# Varying an antibody against a Paramecium SUMO-like protein

The target, a Paramecium Rad60/SUMO-like domain-containing protein: MSIKEIPIILVCKQKEKTYNVQVNIESSIEDLIIELHPLLQPGNQQQIVLHFGNMILNSKKQFKDYNIVKGSIIDIIIYTHGGIFLN

The starting antibody Fv: VH: QVQLQQSGPGLVKPSQTLSLTCGISGDSVSSTRSLWNWLRQSPSRGLEWLGRTSYQSSWSNDYAVSMKSRITINPDTSRNQFSLQLNSVTPEDTAVYYCARREVIVIPTEDRNPTVWGRGTLVTVSS VL: QSVLTQPPSASGTPGQRVTISCSGSSSNIGDNTVNWYQQVPGKPPKLLIYYNDYRASGVSDRFSGSKSGTSASLAISGLQSEDEADYYCEALDDSLNGYVFGGGTKLTVL

The site spans the target's N-terminus, a strand around Val21 and a helix carrying Asp31, Leu32, Glu35, Leu36 and Leu39. Numbering is sequential along each chain, not an antibody scheme. All structures and binding effects here are model predictions, not measurements. Each variant is compared with the template, the best design so far.

## 1. Heavy-chain Ser57, light-chain Leu92

Heavy-chain p.Ser57Tyr with light-chain p.Leu92Phe greatly weakens the predicted interaction. In the template, CDR-H2 Ser57 hydrogen-bonds to target Gln62, and CDR-L3 Leu92 rests against target Ile3. Either new ring might crowd the interface, but no reliable pose emerges to check.

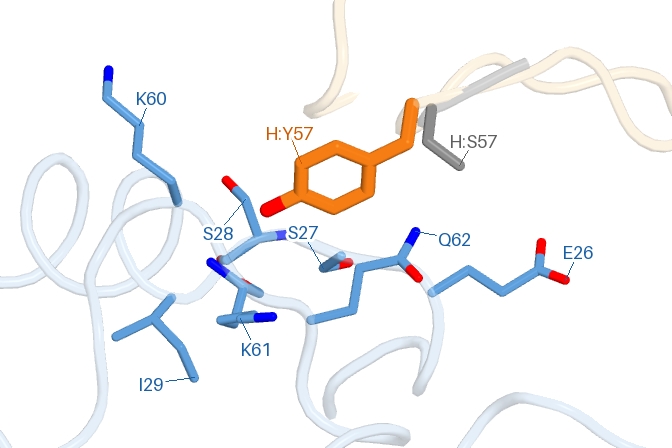
Heavy-chain p.Ser57Tyr, overlaid on the template's pose near target Gln62, with the old side chain gray, the new orange and target residues blue. Here and below, any dashes link polar atoms that lie close in one sampled model; some don't hold up in repeat predictions, and the text doesn't count them.

## 2. Heavy-chain Ile107 and Arg112

Predicted affinity after heavy-chain p.Ile107Pro and p.Arg112Pro falls sharply. In CDR-H3, Ile107 nestles among target Tyr19, Val21, Glu35, Leu36 and Leu39, while Arg112 forms a salt bridge with target Glu35. Prolines remove both reach and charge and may distort the loop, though the model cannot place this variant confidently.

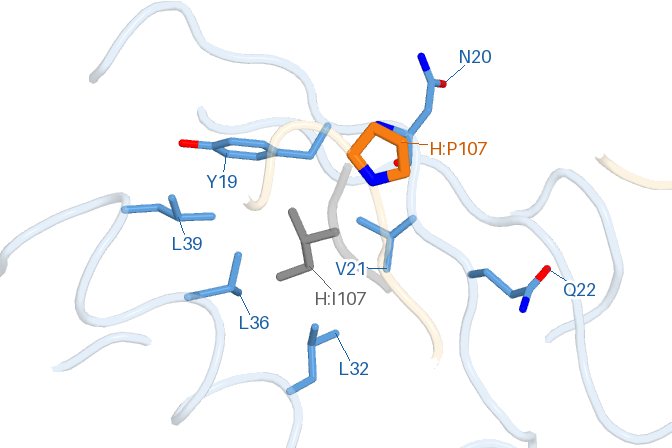
Heavy-chain p.Ile107Pro, overlaid on the template's pose near target Tyr19, Val21 and Leu39.

## 3. Light-chain Asn97

Relative to the template, light-chain p.Asn97Gln gives a roughly equivalent predicted binder. Asn97 hydrogen-bonds to the backbone of target Met1 and Ile3; the longer glutamine only leans on them, suggesting those bonds are dispensable.

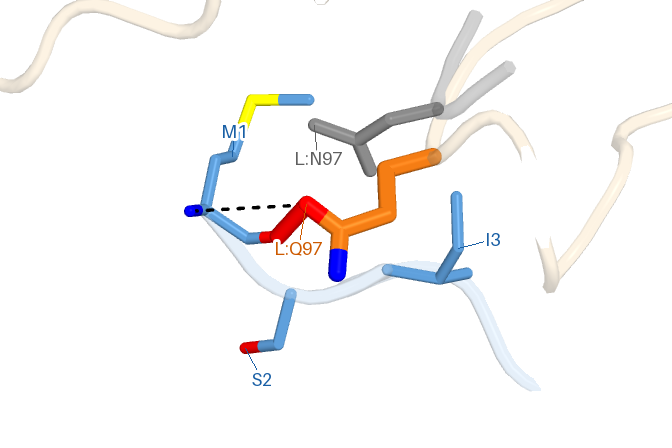
Light-chain p.Asn97Gln beside target Met1, Ser2 and Ile3.

## 4. Heavy-chain Thr32

Heavy-chain p.Thr32Ser is about neutral for predicted binding. Serine keeps this CDR-H1 position's hydrogen bond to target Asp31, so threonine's methyl group seems to add little.

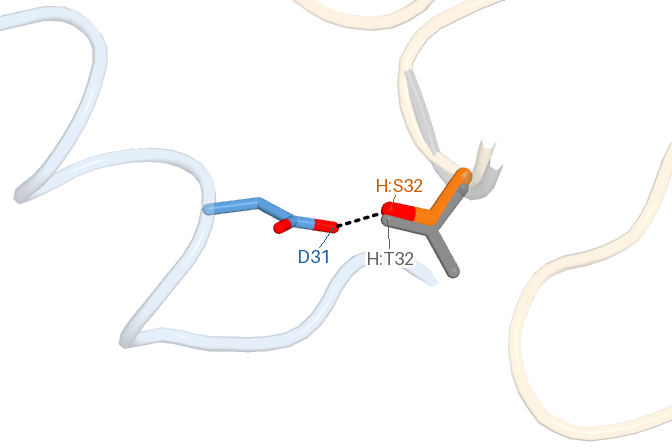
Heavy-chain p.Thr32Ser beside target Asp31.

## 5. Heavy-chain Val106 and Pro108

Evaluated together, heavy-chain p.Val106Ser and p.Pro108Tyr hurt predicted binding. Serine preserves the backbone-to-backbone hydrogen bond with target Gln22, but tyrosine only grazes target Asn20, where proline sat snugly. Both mutations may loosen CDR-H3, and their effects cannot be separated.

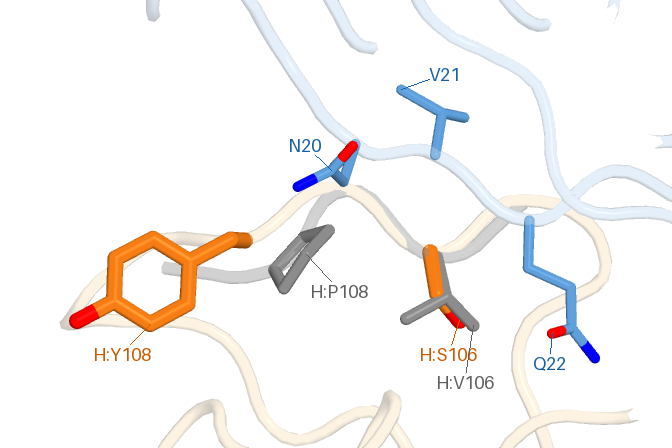
Heavy-chain p.Val106Ser and p.Pro108Tyr along target Asn20, Val21 and Gln22.

## 6. Heavy-chain Ile107 and Arg112

The thing to know about heavy-chain p.Ile107Phe with p.Arg112Tyr is that the pair greatly weakens the predicted interaction. Phenylalanine keeps isoleucine's contacts and also reaches target Leu10 and Leu32. Tyrosine, however, forfeits the salt bridge to target Glu35, which now lies near the like-charged heavy-chain Glu103. Repulsion or an oversized ring could be responsible.

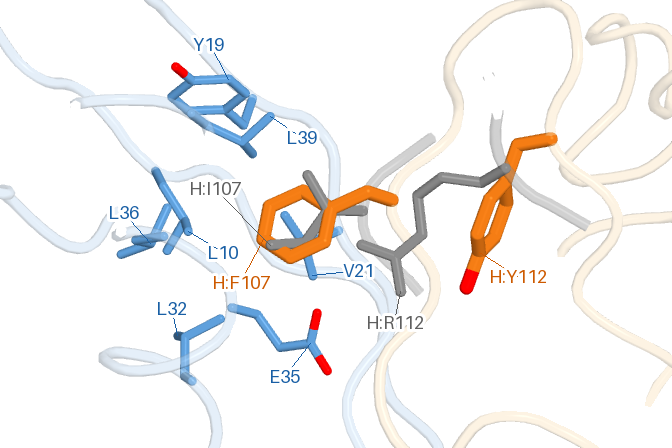
Heavy-chain p.Ile107Phe and p.Arg112Tyr with target Leu10, Leu32 and Glu35.

## 7. Heavy-chain Ile107

Computed affinity after heavy-chain p.Ile107Met drops steeply, and no trustworthy pose is found. Methionine is hydrophobic but flexible and unbranched, so the groove between the target's strand and helix probably demands a particular shape.

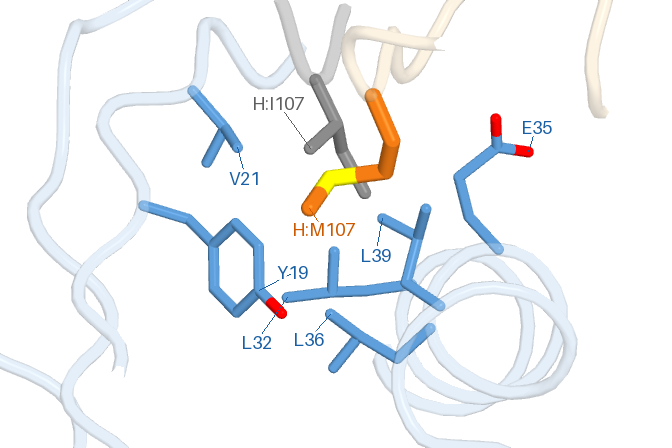
Heavy-chain p.Ile107Met with target Tyr19, Val21, Leu36 and Leu39.

## 8. Heavy-chain Ile105

Compared with the template, heavy-chain p.Ile105Tyr makes a far poorer predicted binder. Ile105 fits against target Val23, Ser27, Asp31, Leu32 and Glu35. Tyrosine may be too large for that space, although its placement is too uncertain to show a clash.

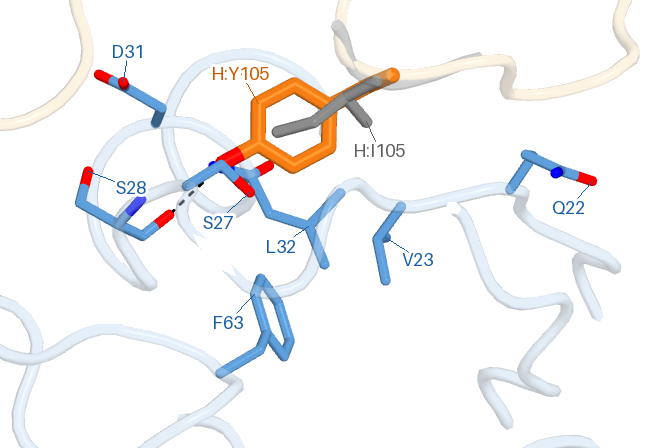
Heavy-chain p.Ile105Tyr with target Val23, Ser27, Asp31 and Leu32.

## 9. Heavy-chain Ile107

Heavy-chain p.Ile107Val is strongly unfavorable for predicted binding. One carbon shorter, valine still meets target Tyr19, Val21 and Leu39 but loses Glu35 and Leu36, and heavy-chain Glu103 again approaches target Glu35. Branching alone apparently falls short without isoleucine's length.

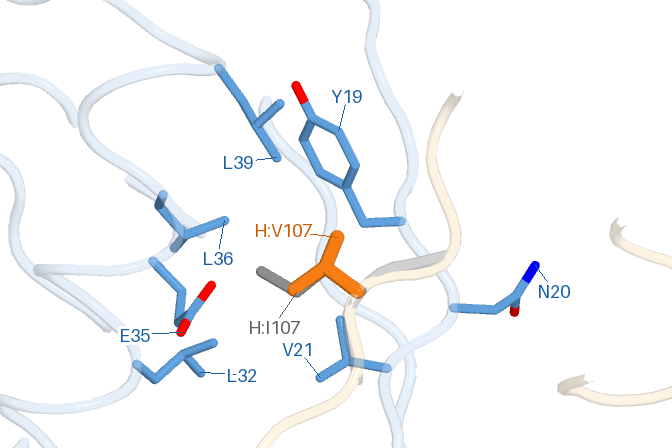
Heavy-chain p.Ile107Val with target Val21, Glu35, Leu36 and Leu39.

## 10. Heavy-chain Ile105, light-chain Asn97

Tested together, heavy-chain p.Ile105Leu and light-chain p.Asn97Leu neither help nor hurt predicted binding appreciably. Heavy-chain Leu105 retains isoleucine's contacts except target Ser27, suggesting that a similar volume suffices. Light-chain Leu97 covers the target's N-terminus without asparagine's hydrogen bonds.

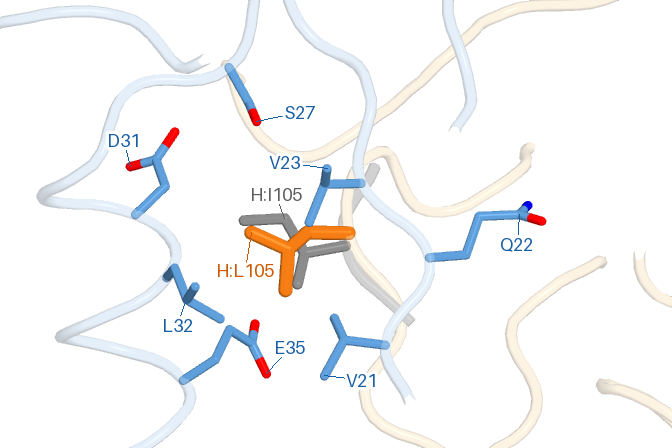
Heavy-chain p.Ile105Leu with target Val23, Asp31, Leu32 and Glu35.

## 11. Heavy-chain Ser60

Heavy-chain p.Ser60Ala leaves the predicted interaction essentially alone. This CDR-H2 serine only brushes target Lys4 and Glu26, so little seems lost when alanine makes no lasting contact.

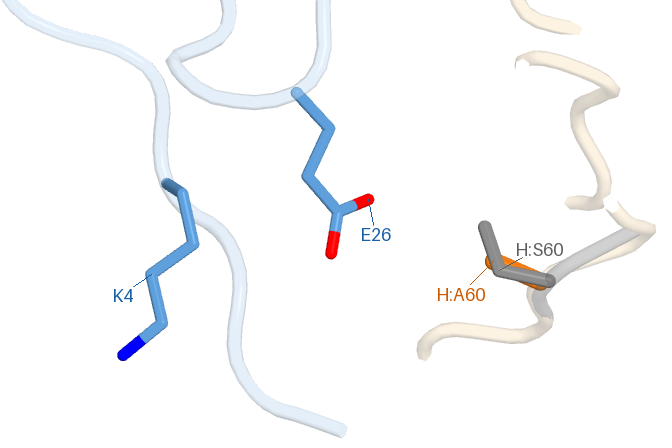
Heavy-chain p.Ser60Ala near target Lys4 and Glu26.

## 12. Heavy-chain Val104

Predicted affinity after heavy-chain p.Val104Asn improves. Valine merely skims the target from Gln22 to Ser27. Asparagine hydrogen-bonds to target Asn24 and Ser27, and its backbone pairs with that of Asn24. An amide plausibly suits this polar edge, even though heavy-chain Ser57 loses its bond to target Gln62. This variant becomes the template.

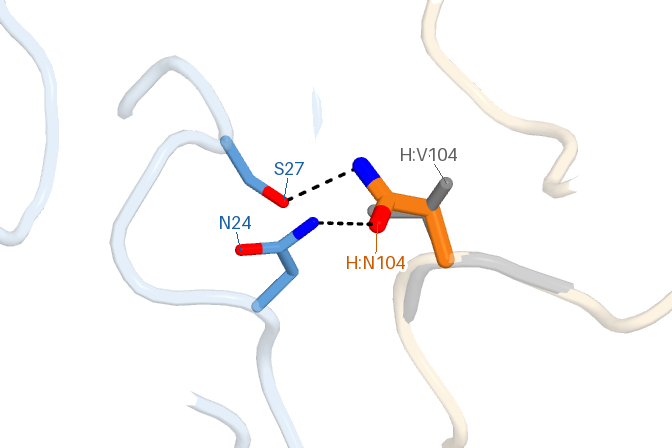
Heavy-chain p.Val104Asn beside target Asn24 and Ser27.

## 13. Light-chain Tyr54 and Gly98

Against the new template, light-chain p.Tyr54Phe with p.Gly98Met yields a comparable predicted binder. Phenylalanine gives up a faint contact with target Asn20, and methionine, like glycine, scarcely reaches target Ile3. Both positions appear peripheral.

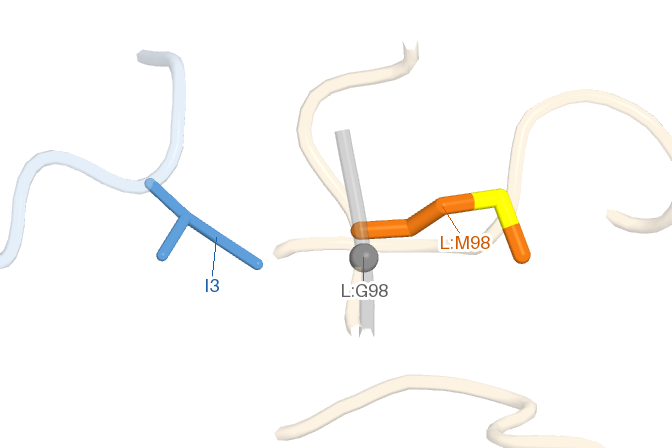
Light-chain p.Gly98Met near target Ile3.

## 14. Heavy-chain Gln56

Heavy-chain p.Gln56Arg is highly unfavorable for computed binding. Arginine keeps glutamine's contact with target Glu26 and adds a hydrogen bond to its backbone, but no salt bridge. Meanwhile, heavy-chain Asn104 loses its bonds to target Asn24. The longer side chain may disturb its neighbors, though the contacts do not fully explain so large a drop.

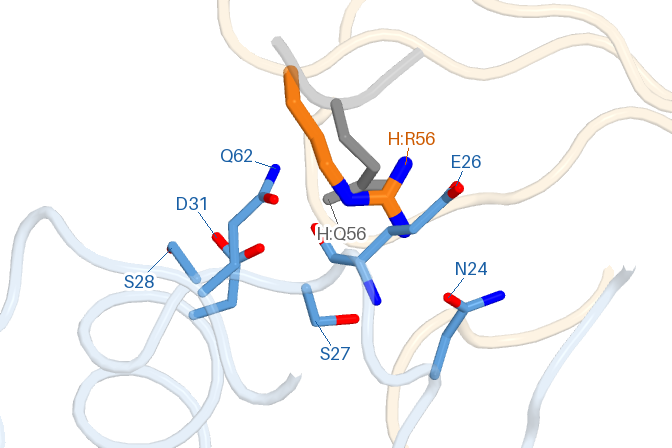
Heavy-chain p.Gln56Arg with target Asn24, Glu26 and Ser27.

## 15. Heavy-chain Ile105, light-chain Asn97

In the model, heavy-chain p.Ile105Val with light-chain p.Asn97Ser hurts binding badly. Valine no longer reaches target Ser27 or Asp31, and serine engages only target Ser2. Since light-chain position 97 tolerated other changes, underfilling at heavy-chain 105 is the likelier cause, but neither mutation is tested alone.

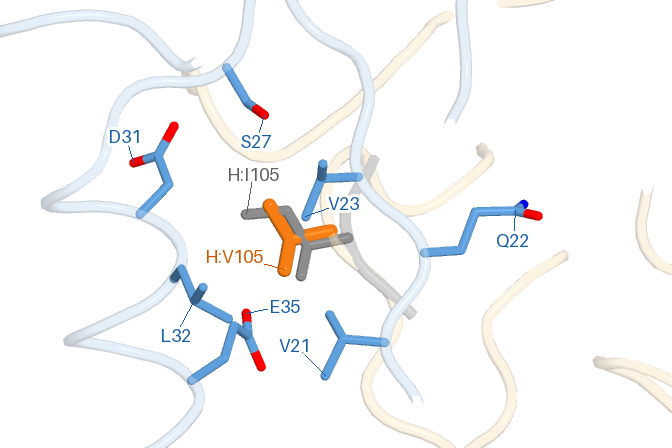
Heavy-chain p.Ile105Val with target Val23, Ser27, Asp31 and Leu32.

## 16. Heavy-chain Ser57, light-chain Asp31

Heavy-chain p.Ser57Pro with light-chain p.Asp31Leu leaves the predicted interaction much as it was. Before and after, the heavy-chain position only grazes target Gln62, and the light-chain position target Pro7 and Lys70, so there is probably little to disrupt.

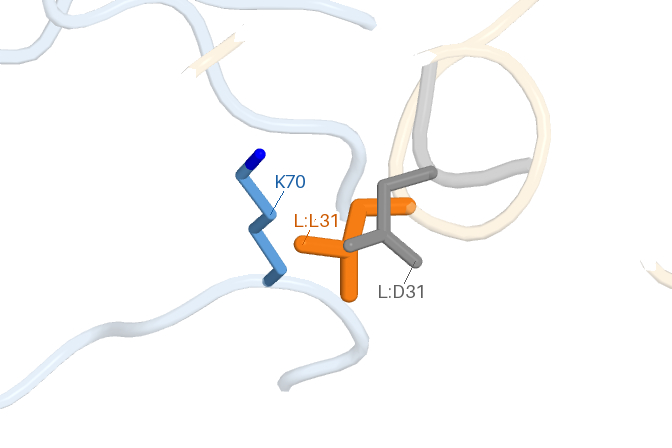
Light-chain p.Asp31Leu near target Lys70.

## 17. Heavy-chain Ser31 and Ser60

Modelled affinity after heavy-chain p.Ser31Asn and p.Ser60Arg improves. Position 31 makes no stable target contact either way. Where serine only brushed target Glu26, Arg60 forms a salt bridge with it, lies against target Met1 and hydrogen-bonds to the target's Ser2 backbone. These gains may outweigh the lost links from heavy-chain Arg52 to target Glu5 and from heavy-chain Asn104 to target Asn24. Arginine is the likely contributor, though it is not tested alone. Both mutations are kept.

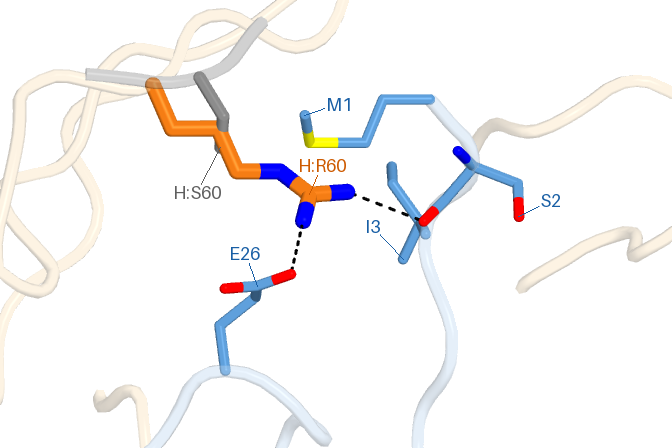
Heavy-chain p.Ser60Arg with target Met1, Ser2, Ile3 and Glu26.

## What this target wants

The best design carries heavy-chain p.Ser31Asn, p.Ser60Arg and p.Val104Asn. It has a confidently modelled interface and is predicted to bind far better than the starting antibody.

Its sequence: VH: QVQLQQSGPGLVKPSQTLSLTCGISGDSVSNTRSLWNWLRQSPSRGLEWLGRTSYQSSWRNDYAVSMKSRITINPDTSRNQFSLQLNSVTPEDTAVYYCARRENIVIPTEDRNPTVWGRGTLVTVSS VL: QSVLTQPPSASGTPGQRVTISCSGSSSNIGDNTVNWYQQVPGKPPKLLIYYNDYRASGVSDRFSGSKSGTSASLAISGLQSEDEADYYCEALDDSLNGYVFGGGTKLTVL

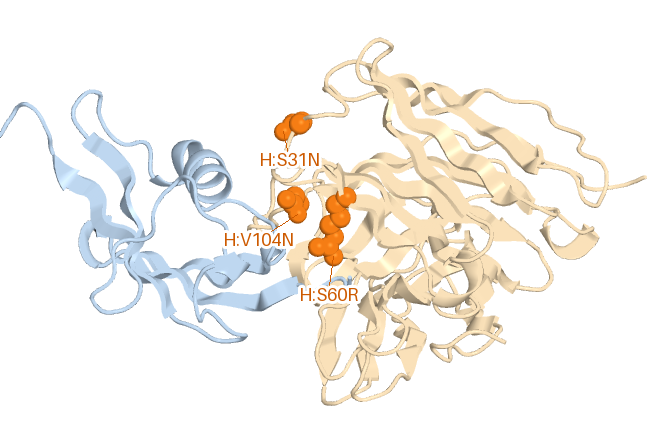
The final complex, with the target pale blue, the binder pale orange and side chains that differ from the start as orange spheres.

The predictions favor a closely fitted hydrophobic CDR-H3 core: isoleucine at heavy-chain 107 between the target's strand and helix, and isoleucine or leucine at 105. They also favor retaining heavy-chain Val106 and Pro108 along the strand.

Around that core, they favor polar partners on the heavy chain: asparagine at 104 for target Ser27, a small hydroxyl side chain at 32 for target Asp31, and probably arginine at 60 for target Glu26. Heavy-chain Arg33 and Arg112 pair with target Glu35 throughout the starting and final models. On the light chain, Thr33 and Tyr51 hold the strand but are untested, while position 97 accepts glutamine or leucine.

The predictions argue against replacing heavy-chain Ile107, shrinking or enlarging Ile105, or putting arginine at heavy-chain 56. Losing heavy-chain Arg112, or adding rings at heavy-chain 57 and light-chain 92, also looks risky, though these changes appear only in paired mutations.